# Side-chain preferences of a nanobody against an Hpt domain

The target is a protein from Gammaproteobacteria that contains a histidine phosphotransfer (Hpt) domain. The site lies on its helical surface, and the binder is a 113-residue nanobody.

Target sequence: MPDSINTQMVNDLKELMEDDFSILLETFISDANARLEDLQSAITNNDAEQLKQVAHAFKGSSANLGASKLSEICFSLENLGRESKLENAPAIYAELATEYHAVREYFTSLL

Starting nanobody: EVQLVESGGGVVQPGGSLRLSCVASRITVSTELMAWYRQTPGNQRDWLATIFNNGLLAYADSVKGRFTVSRDNAKNTVYLQMNSLRPEDTALYYCRDILGDYWGQGTLVTVSS

Structure prediction before any mutation:
Amino acid sequence: MPDSINTQMVNDLKELMEDDFSILLETFISDANARLEDLQSAITNNDAEQLKQVAHAFKGSSANLGASKLSEICFSLENLGRESKLENAPAIYAELATEYHAVREYFTSLL
Amino acid sequence: EVQLVESGGGVVQPGGSLRLSCVASRITVSTELMAWYRQTPGNQRDWLATIFNNGLLAYADSVKGRFTVSRDNAKNTVYLQMNSLRPEDTALYYCRDILGDYWGQGTLVTVSS
Repeated sequence: MPDSINTQMVNDLKELMEDDFSILLETFISDANARLEDLQSAITNNDAEQLKQVAHAFKGSSANLGASKLSEICFSLENLGRESKLENAPAIYAELATEYHAVREYFTSLL
Repeated sequence: EVQLVESGGGVVQPGGSLRLSCVASRITVSTELMAWYRQTPGNQRDWLATIFNNGLLAYADSVKGRFTVSRDNAKNTVYLQMNSLRPEDTALYYCRDILGDYWGQGTLVTVSS
């Protein structure tokens, strides 16, 4: 699980932000929880534009925190939304949810 | 620890039906993202169906209209009702708790004449 996260990047960010680091992680987690709900809704409503936009945002925030595998899965969902190919979106969403849970466990351990 | 135990597999003729069960322990299926997958030899596990935590359902095109996922909260169990079975449905069927990435050991379904 730590192999899917750039721990050097996380440590560098922790040193840079000092007291604000916990706020950064808590904000990421709060936003990500909401984005998971939004992604689920986009899939069940067959809303390709919403899937693209939420996945794009989640991709960016994940990459900024070194969650590289999570960001790659978000990119896959973003592409499905861009191409309006939502048939496989539930399968990719499952992988996203599993990876996010692991990332959240790791980030929580740093708080 | 979380355990998922699938059952209900067996041998059926084409056109037949089976109901698979996935009994969970140490998680509550009523609020979890639960899914069914299947695997044929030499291949990766294929996603079949998800029951979302809000109760909504999603199915792979290959099984839509033939398979139905449901749950029984009193028994902490998720079901896969499989109708109009075809030889290509022959596989080992797995239940998964998506967030924890827990898998059962699988139950074998064989469809042959």

All structures and outcomes here come from computation rather than experiment. Nanobody residues are numbered sequentially, not by an antibody scheme.

At the start, the binder's CDR2 meets target Q40, T44, P90 and Y93, while CDR1 also touches Y93. Framework residue W47 rests on target P90 and A91, and CDR3 lies along the target from A94 to T98. Each variant applies swaps chosen by a script to the incumbent, the best design so far.

## 1. I98->L

Binder I98, in CDR3, rests on target A94 and makes a backbone hydrogen bond to T98. With leucine here, predicted affinity is similar to the incumbent's, and the swap is not kept.

The pose shifts, so that the leucine lies against target Y93, A94 and A97 and its backbone bonds to H101. Binder N53, however, loses its hydrogen bond to target Q40, and binder R96 its salt bridge to E95. Gains and losses may roughly cancel.

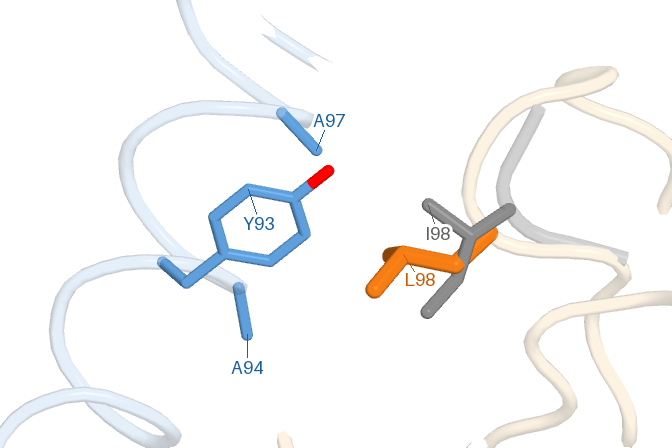
I98->L with the old binder laid onto the new pose, showing the old side chain in gray, the new in orange, and target Y93, A94 and A97 in blue. Here and below, any dashes link polar atoms that lie close in one sampled model; the discussion ignores those that don't recur across predictions.

## 2. L33->F

Binder L33, in CDR1, sits against target Y93. Swapping it for phenylalanine severely impairs predicted binding, and the incumbent stays. No reliable pose emerges, so any explanation is tentative, but a rigid aromatic ring may be too bulky for the space beside Y93.

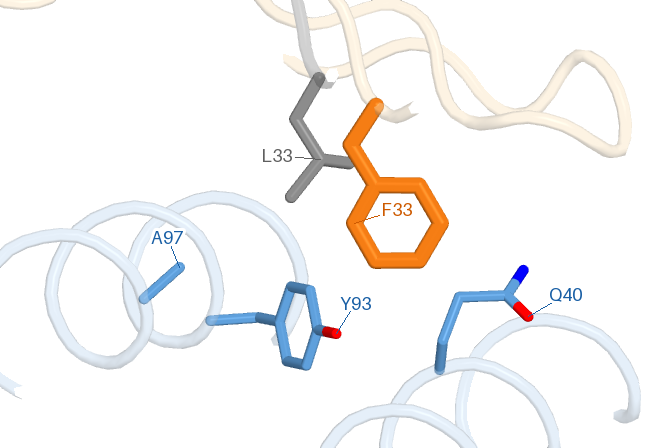
L33->F beside target Q40, Y93 and A97.

## 3. L33->V and L57->T

This variant shortens binder L33, the neighbour of target Y93, and puts threonine at CDR2 residue L57, which has no persistent target contact. Modelled binding gets much worse, and neither swap is retained. The binder cannot be placed with confidence, and this result alone cannot assign the loss to either change.

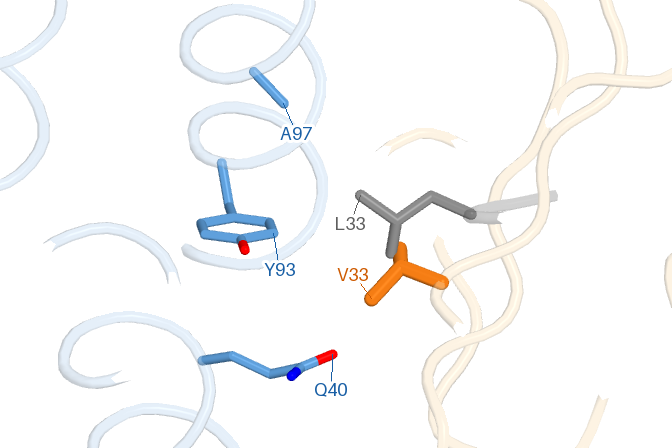
L33->V beside target Q40, Y93 and A97.

## 4. L33->V and I98->L

Here valine replaces binder L33, which touches target Y93, and leucine replaces binder I98, which contacts target A94 and T98. The pair leaves the nanobody a far stronger predicted binder, and it becomes the incumbent.

In the shifted pose, V33 meets target Q40, while L98 covers target Y93, A94 and A97 and bonds through its backbone to H101. Binder W47 gains target A94, binder F52 gains I43, and binder N54 bonds to the backbone of T44. Some contacts lapse, including the salt bridge to target E95.

Because I98->L alone changes little, valine at 33 makes the difference in this background. The smaller side chain may let the binder settle into the pose associated with L98.

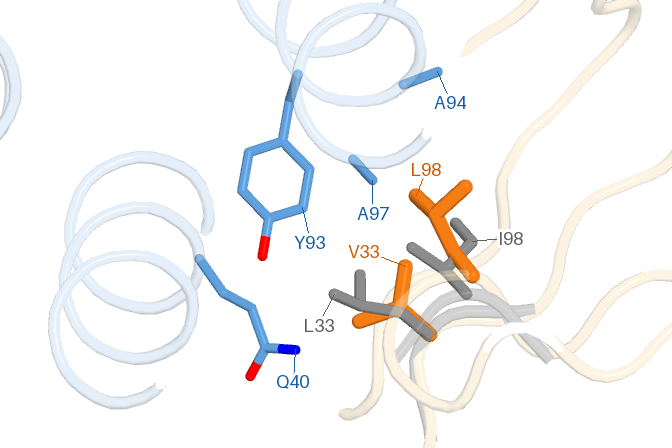
I98->L and L33->V with target Q40, Y93, A94 and A97, the old binder laid onto the new pose.

## 5. L98->K and L99->R

Two CDR3 leucines become positively charged: L98, which covers target Y93, A94 and A97, and L99, which touches target L36 and Y93. Compared with the incumbent, the swaps are predicted to reduce affinity sharply, and both are dropped. There is no dependable pose to inspect. Burying charge against this largely nonpolar patch is probably costly, although the two effects are not separated here.

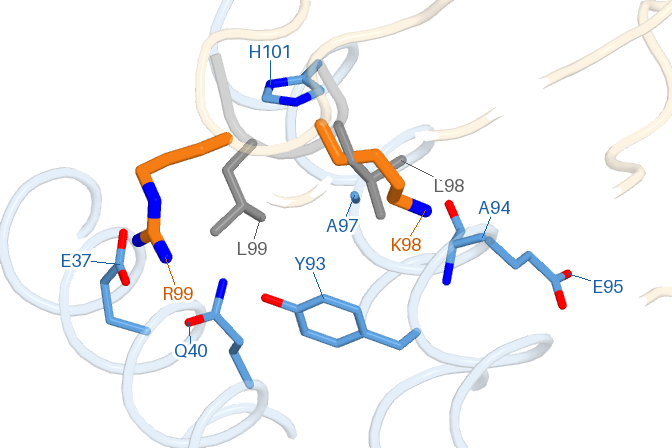
L98->K and L99->R laid onto the earlier pose, near target residues including Y93, A94, A97 and H101.

## 6. L98->E

Glutamate replaces binder L98 over target Y93, A94 and A97. Computed binding is far worse than the incumbent's, so leucine stays.

E98 keeps the backbone hydrogen bond to target H101 but none of the leucine's packing. Binder F52 also loses target I43 and binder L99 loses Y93, although binder Y37 gains a hydrogen bond to target T98. Much of the value of position 98 therefore seems to lie in its nonpolar side chain.

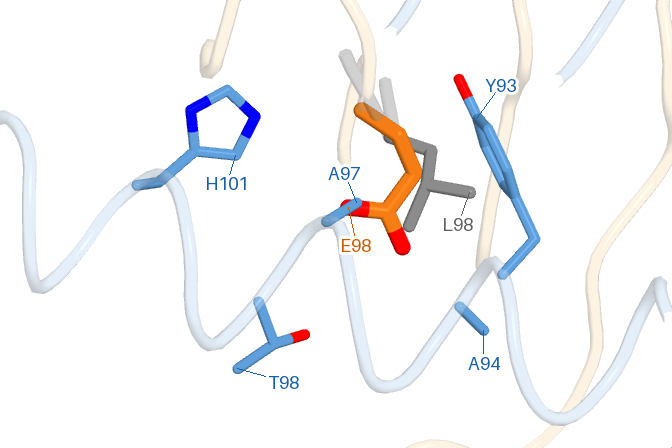
L98->E among target Y93, A94, A97, T98 and H101.

## 7. V33->D and L98->I

Binder V33, against target Q40, becomes aspartate, and binder L98, over target Y93, A94 and A97, reverts to isoleucine. Predicted affinity is lower, and the incumbent holds.

D33 only grazes target Q40 and Y93. The pose shifts and I98 resumes its original contacts with target A94 and T98, while binder D61 again approaches the like-charged target E87. This return toward the starting arrangement may explain the loss, and either swap could contribute.

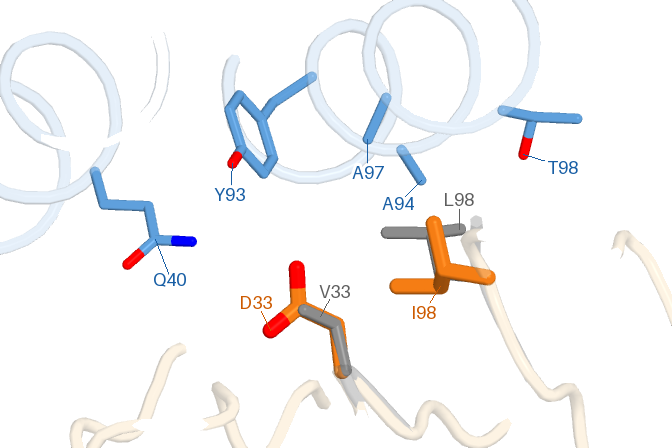
L98->I and V33->D with target Q40, Y93, A94, A97 and T98, the old binder laid onto the new pose.

## 8. F52->I and L98->N

Binder F52, in CDR2, spans target Q40, I43, T44, P90 and Y93, while binder L98 covers the adjoining patch from Y93 to A97. Swapping them for isoleucine and asparagine greatly impairs expected binding, and the variant is set aside. Its placement on the target is uncertain. Losing the broad ring and making position 98 polar could each weaken the hydrophobic centre of the interface.

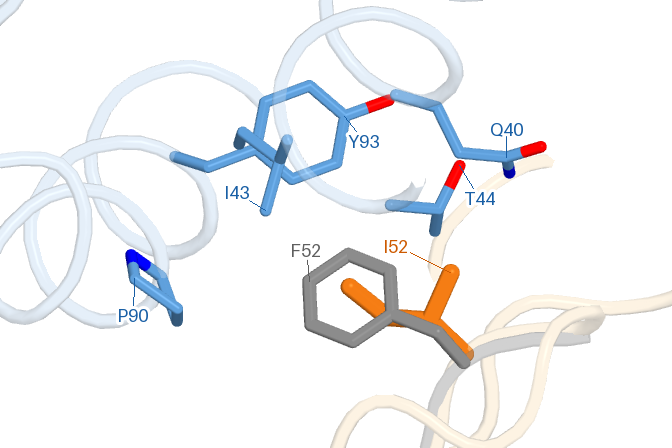
F52->I laid onto the earlier pose, with target Q40, I43, T44, P90 and Y93.

## 9. A58->E and D101->S

In the binder, A58 of CDR2 touches target P90, and D101 of CDR3 leans on target H101. With glutamate and serine in their places, predicted binding gets much worse, and the incumbent is unchanged. No trustworthy pose results. Glutamate might crowd target P90 or be repelled by target E87, but the serine may share responsibility.

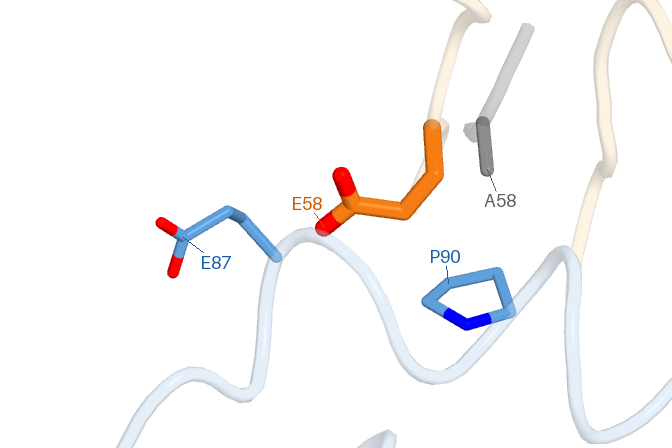
A58->E near target E87 and P90.

## 10. L98->I and D101->S

Isoleucine replaces binder L98 on target Y93, A94 and A97, and serine replaces binder D101 beside target H101. The swaps leave a weaker predicted binder and are not carried forward.

I98 retains the leucine's partners, but S101 merely brushes target R104. The hydrogen bonds from binder N53 to target Q40 and from binder R96 to target T98 disappear, as does the contact of binder L99 with Y93. These losses plausibly outweigh a new contact between binder A58 and target A91.

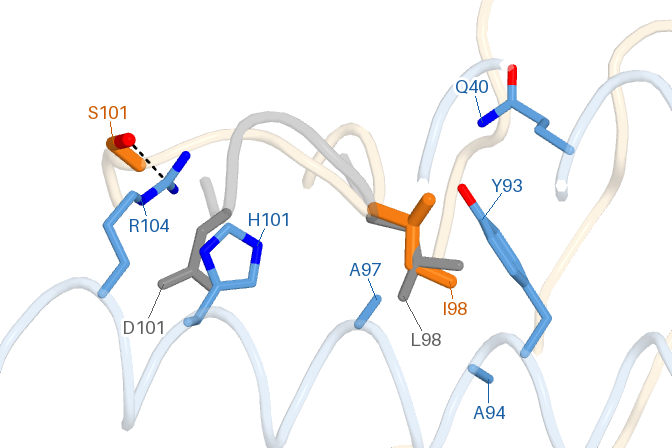
L98->I and D101->S with target Q40, Y93, A94, A97, H101 and R104.

## 11. L56->I and L99->Y

Binder L56, in CDR2, only skims target I43 and T44, whereas binder L99 rests on target L36 and Y93. Isoleucine and tyrosine at these positions are predicted to reduce affinity greatly, so both leucines remain. The modelled complex is too uncertain to supply contacts. Tyrosine may be too large for its site, though an effect of the changed branching at 56 cannot be excluded.

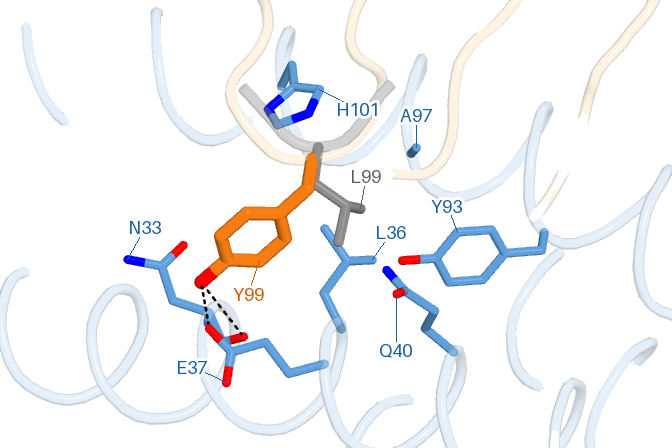
L99->Y among target residues including L36, E37, Q40 and Y93.

## 12. N53->T

Binder N53, in CDR2, forms a hydrogen bond with target Q40. After the swap to threonine, predicted binding is better than the incumbent's, and this variant takes its place.

T53 keeps a hydrogen bond to target Q40 and adds a backbone bond to the same residue. Binder W47 regains target P90, while binder N54 loses its bond to the T44 backbone. The shorter, branched side chain may position the loop to engage Q40 more fully.

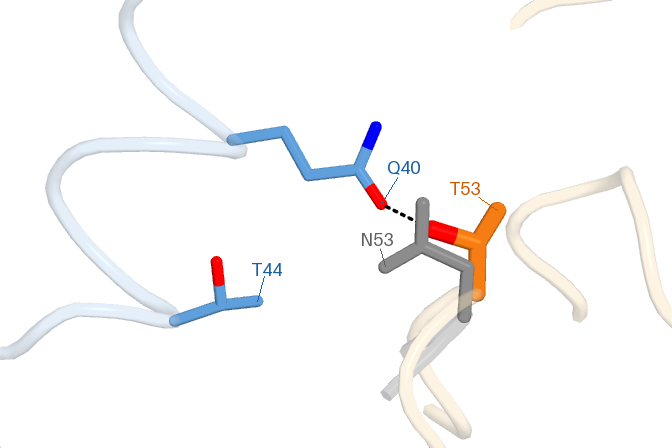
N53->T beside target Q40 and T44.

## 13. L98->I

In the new incumbent, binder L98 still covers target Y93, A94 and A97, and isoleucine now replaces it as the only swap. Predicted affinity is much lower, and leucine is retained.

I98 keeps target Y93 and the backbone bond to H101 but loses A94 and A97. Binder T53 also loses its backbone bond to target Q40. New contacts, including a salt bridge from binder D101 to target R104, apparently do not compensate. Since the two residues are isomers, shape is the likely cause: isoleucine branches closer to the backbone and may fit less well over the alanines.

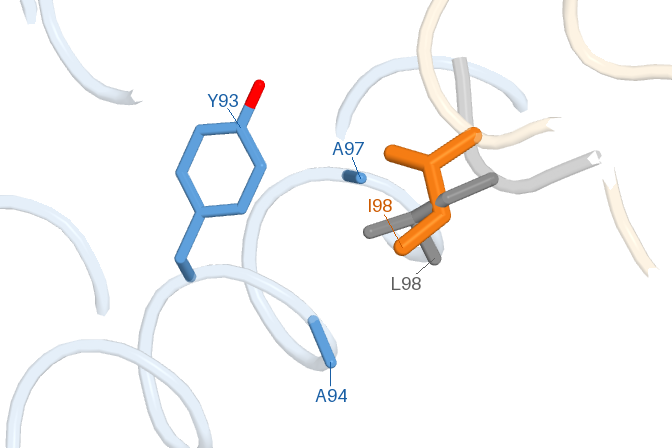
L98->I against target Y93, A94 and A97.

## 14. R96->S

Binder R96, in CDR3, is hydrogen-bonded to target T98. Swapping it for serine strongly impairs modelled binding, and arginine stays.

S96 makes no lasting target contact, presumably because it is too short. Binder Y37 bonds to target T98 instead, but binder W47 loses P90 and A91, and binder T53 loses its backbone bond to Q40. Arginine may thus help to seat the wider interface.

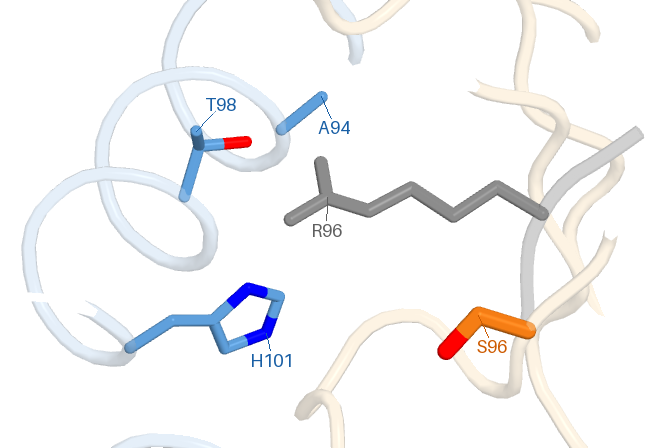
R96->S near target A94, T98 and H101.

## 15. L98->K

Lysine replaces binder L98 over target Y93, A94 and A97, this time with binder L99 intact. Expected binding gets far worse, and the swap is discarded. No credible pose is obtained, but the outcome agrees with the glutamate variant in suggesting that this patch disfavors charge of either sign.

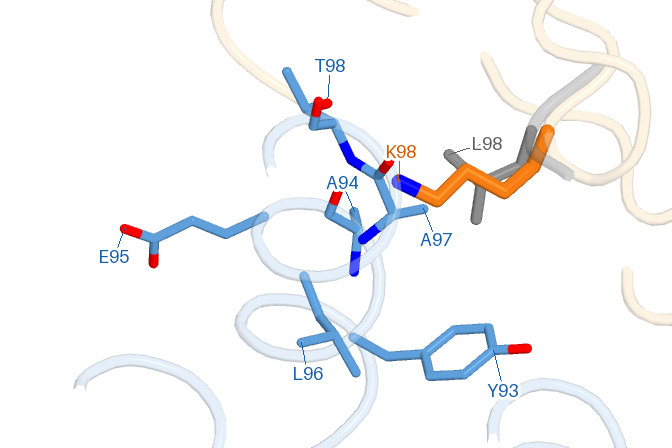
L98->K laid onto the earlier pose, with target residues Y93 through T98.

## 16. R96->N

Asparagine replaces binder R96, the hydrogen-bond partner of target T98. Predicted binding is much worse than that of the incumbent, which is kept. Without a well-defined pose, contacts cannot explain the result. Like serine, asparagine can form hydrogen bonds, so arginine's reach or charge may be what matters.

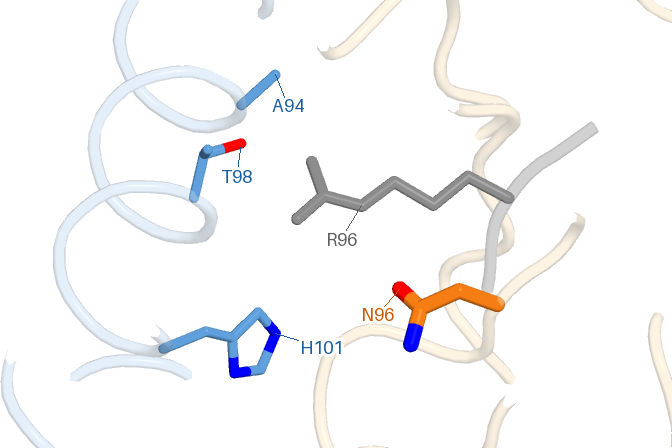
R96->N near target A94, T98 and H101.

## The final design and what the target wants

The best design overall is variant 12, which carries L33->V, N53->T and I98->L. Its interface is modelled with confidence, and its predicted binding is far better than that of the starting nanobody.

Final sequence: EVQLVESGGGVVQPGGSLRLSCVASRITVSTEVMAWYRQTPGNQRDWLATIFTNGLLAYADSVKGRFTVSRDNAKNTVYLQMNSLRPEDTALYYCRDLLGDYWGQGTLVTVSS

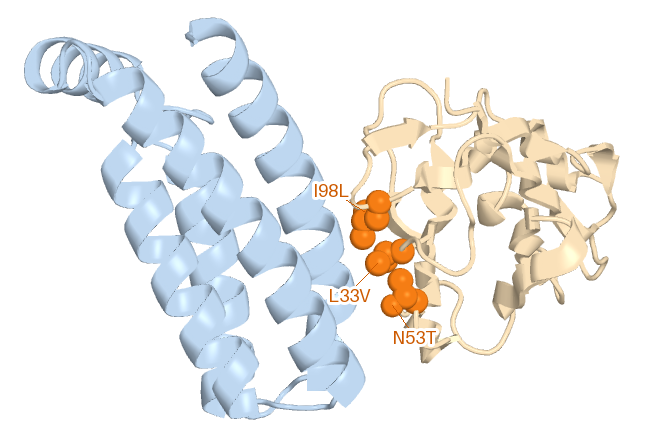
The whole final complex, with the target in pale blue, the binder in pale orange and the side chains that differ from the start as orange spheres.

The predictions favor well-fitted hydrophobic side chains around target Y93. The clearest preference is for leucine at binder position 98, which covers target Y93, A94 and A97 while its backbone bonds to H101. Binder F52 spreads its ring from target Y93 to I43 and T44, binder L99 reaches target L36, and binder W47 and A58 rest on target P90. The evidence for these supporting residues is less direct, since W47 is never swapped and the others change only in pairs.

At target Q40, the predictions favor compact binder residues: valine at 33, together with L98, and a hydrogen-bonding threonine at 53. They also favor the long arginine at binder position 96, which reaches target T98, whereas its initial salt bridge to E95 appears dispensable.

The single swaps they disfavor are a charge or an isoleucine in place of binder L98, a short polar residue at 96 and, in the starting background, phenylalanine at 33. Hydrophobicity alone appears insufficient for this surface, where even two isomers can differ greatly in predicted affinity.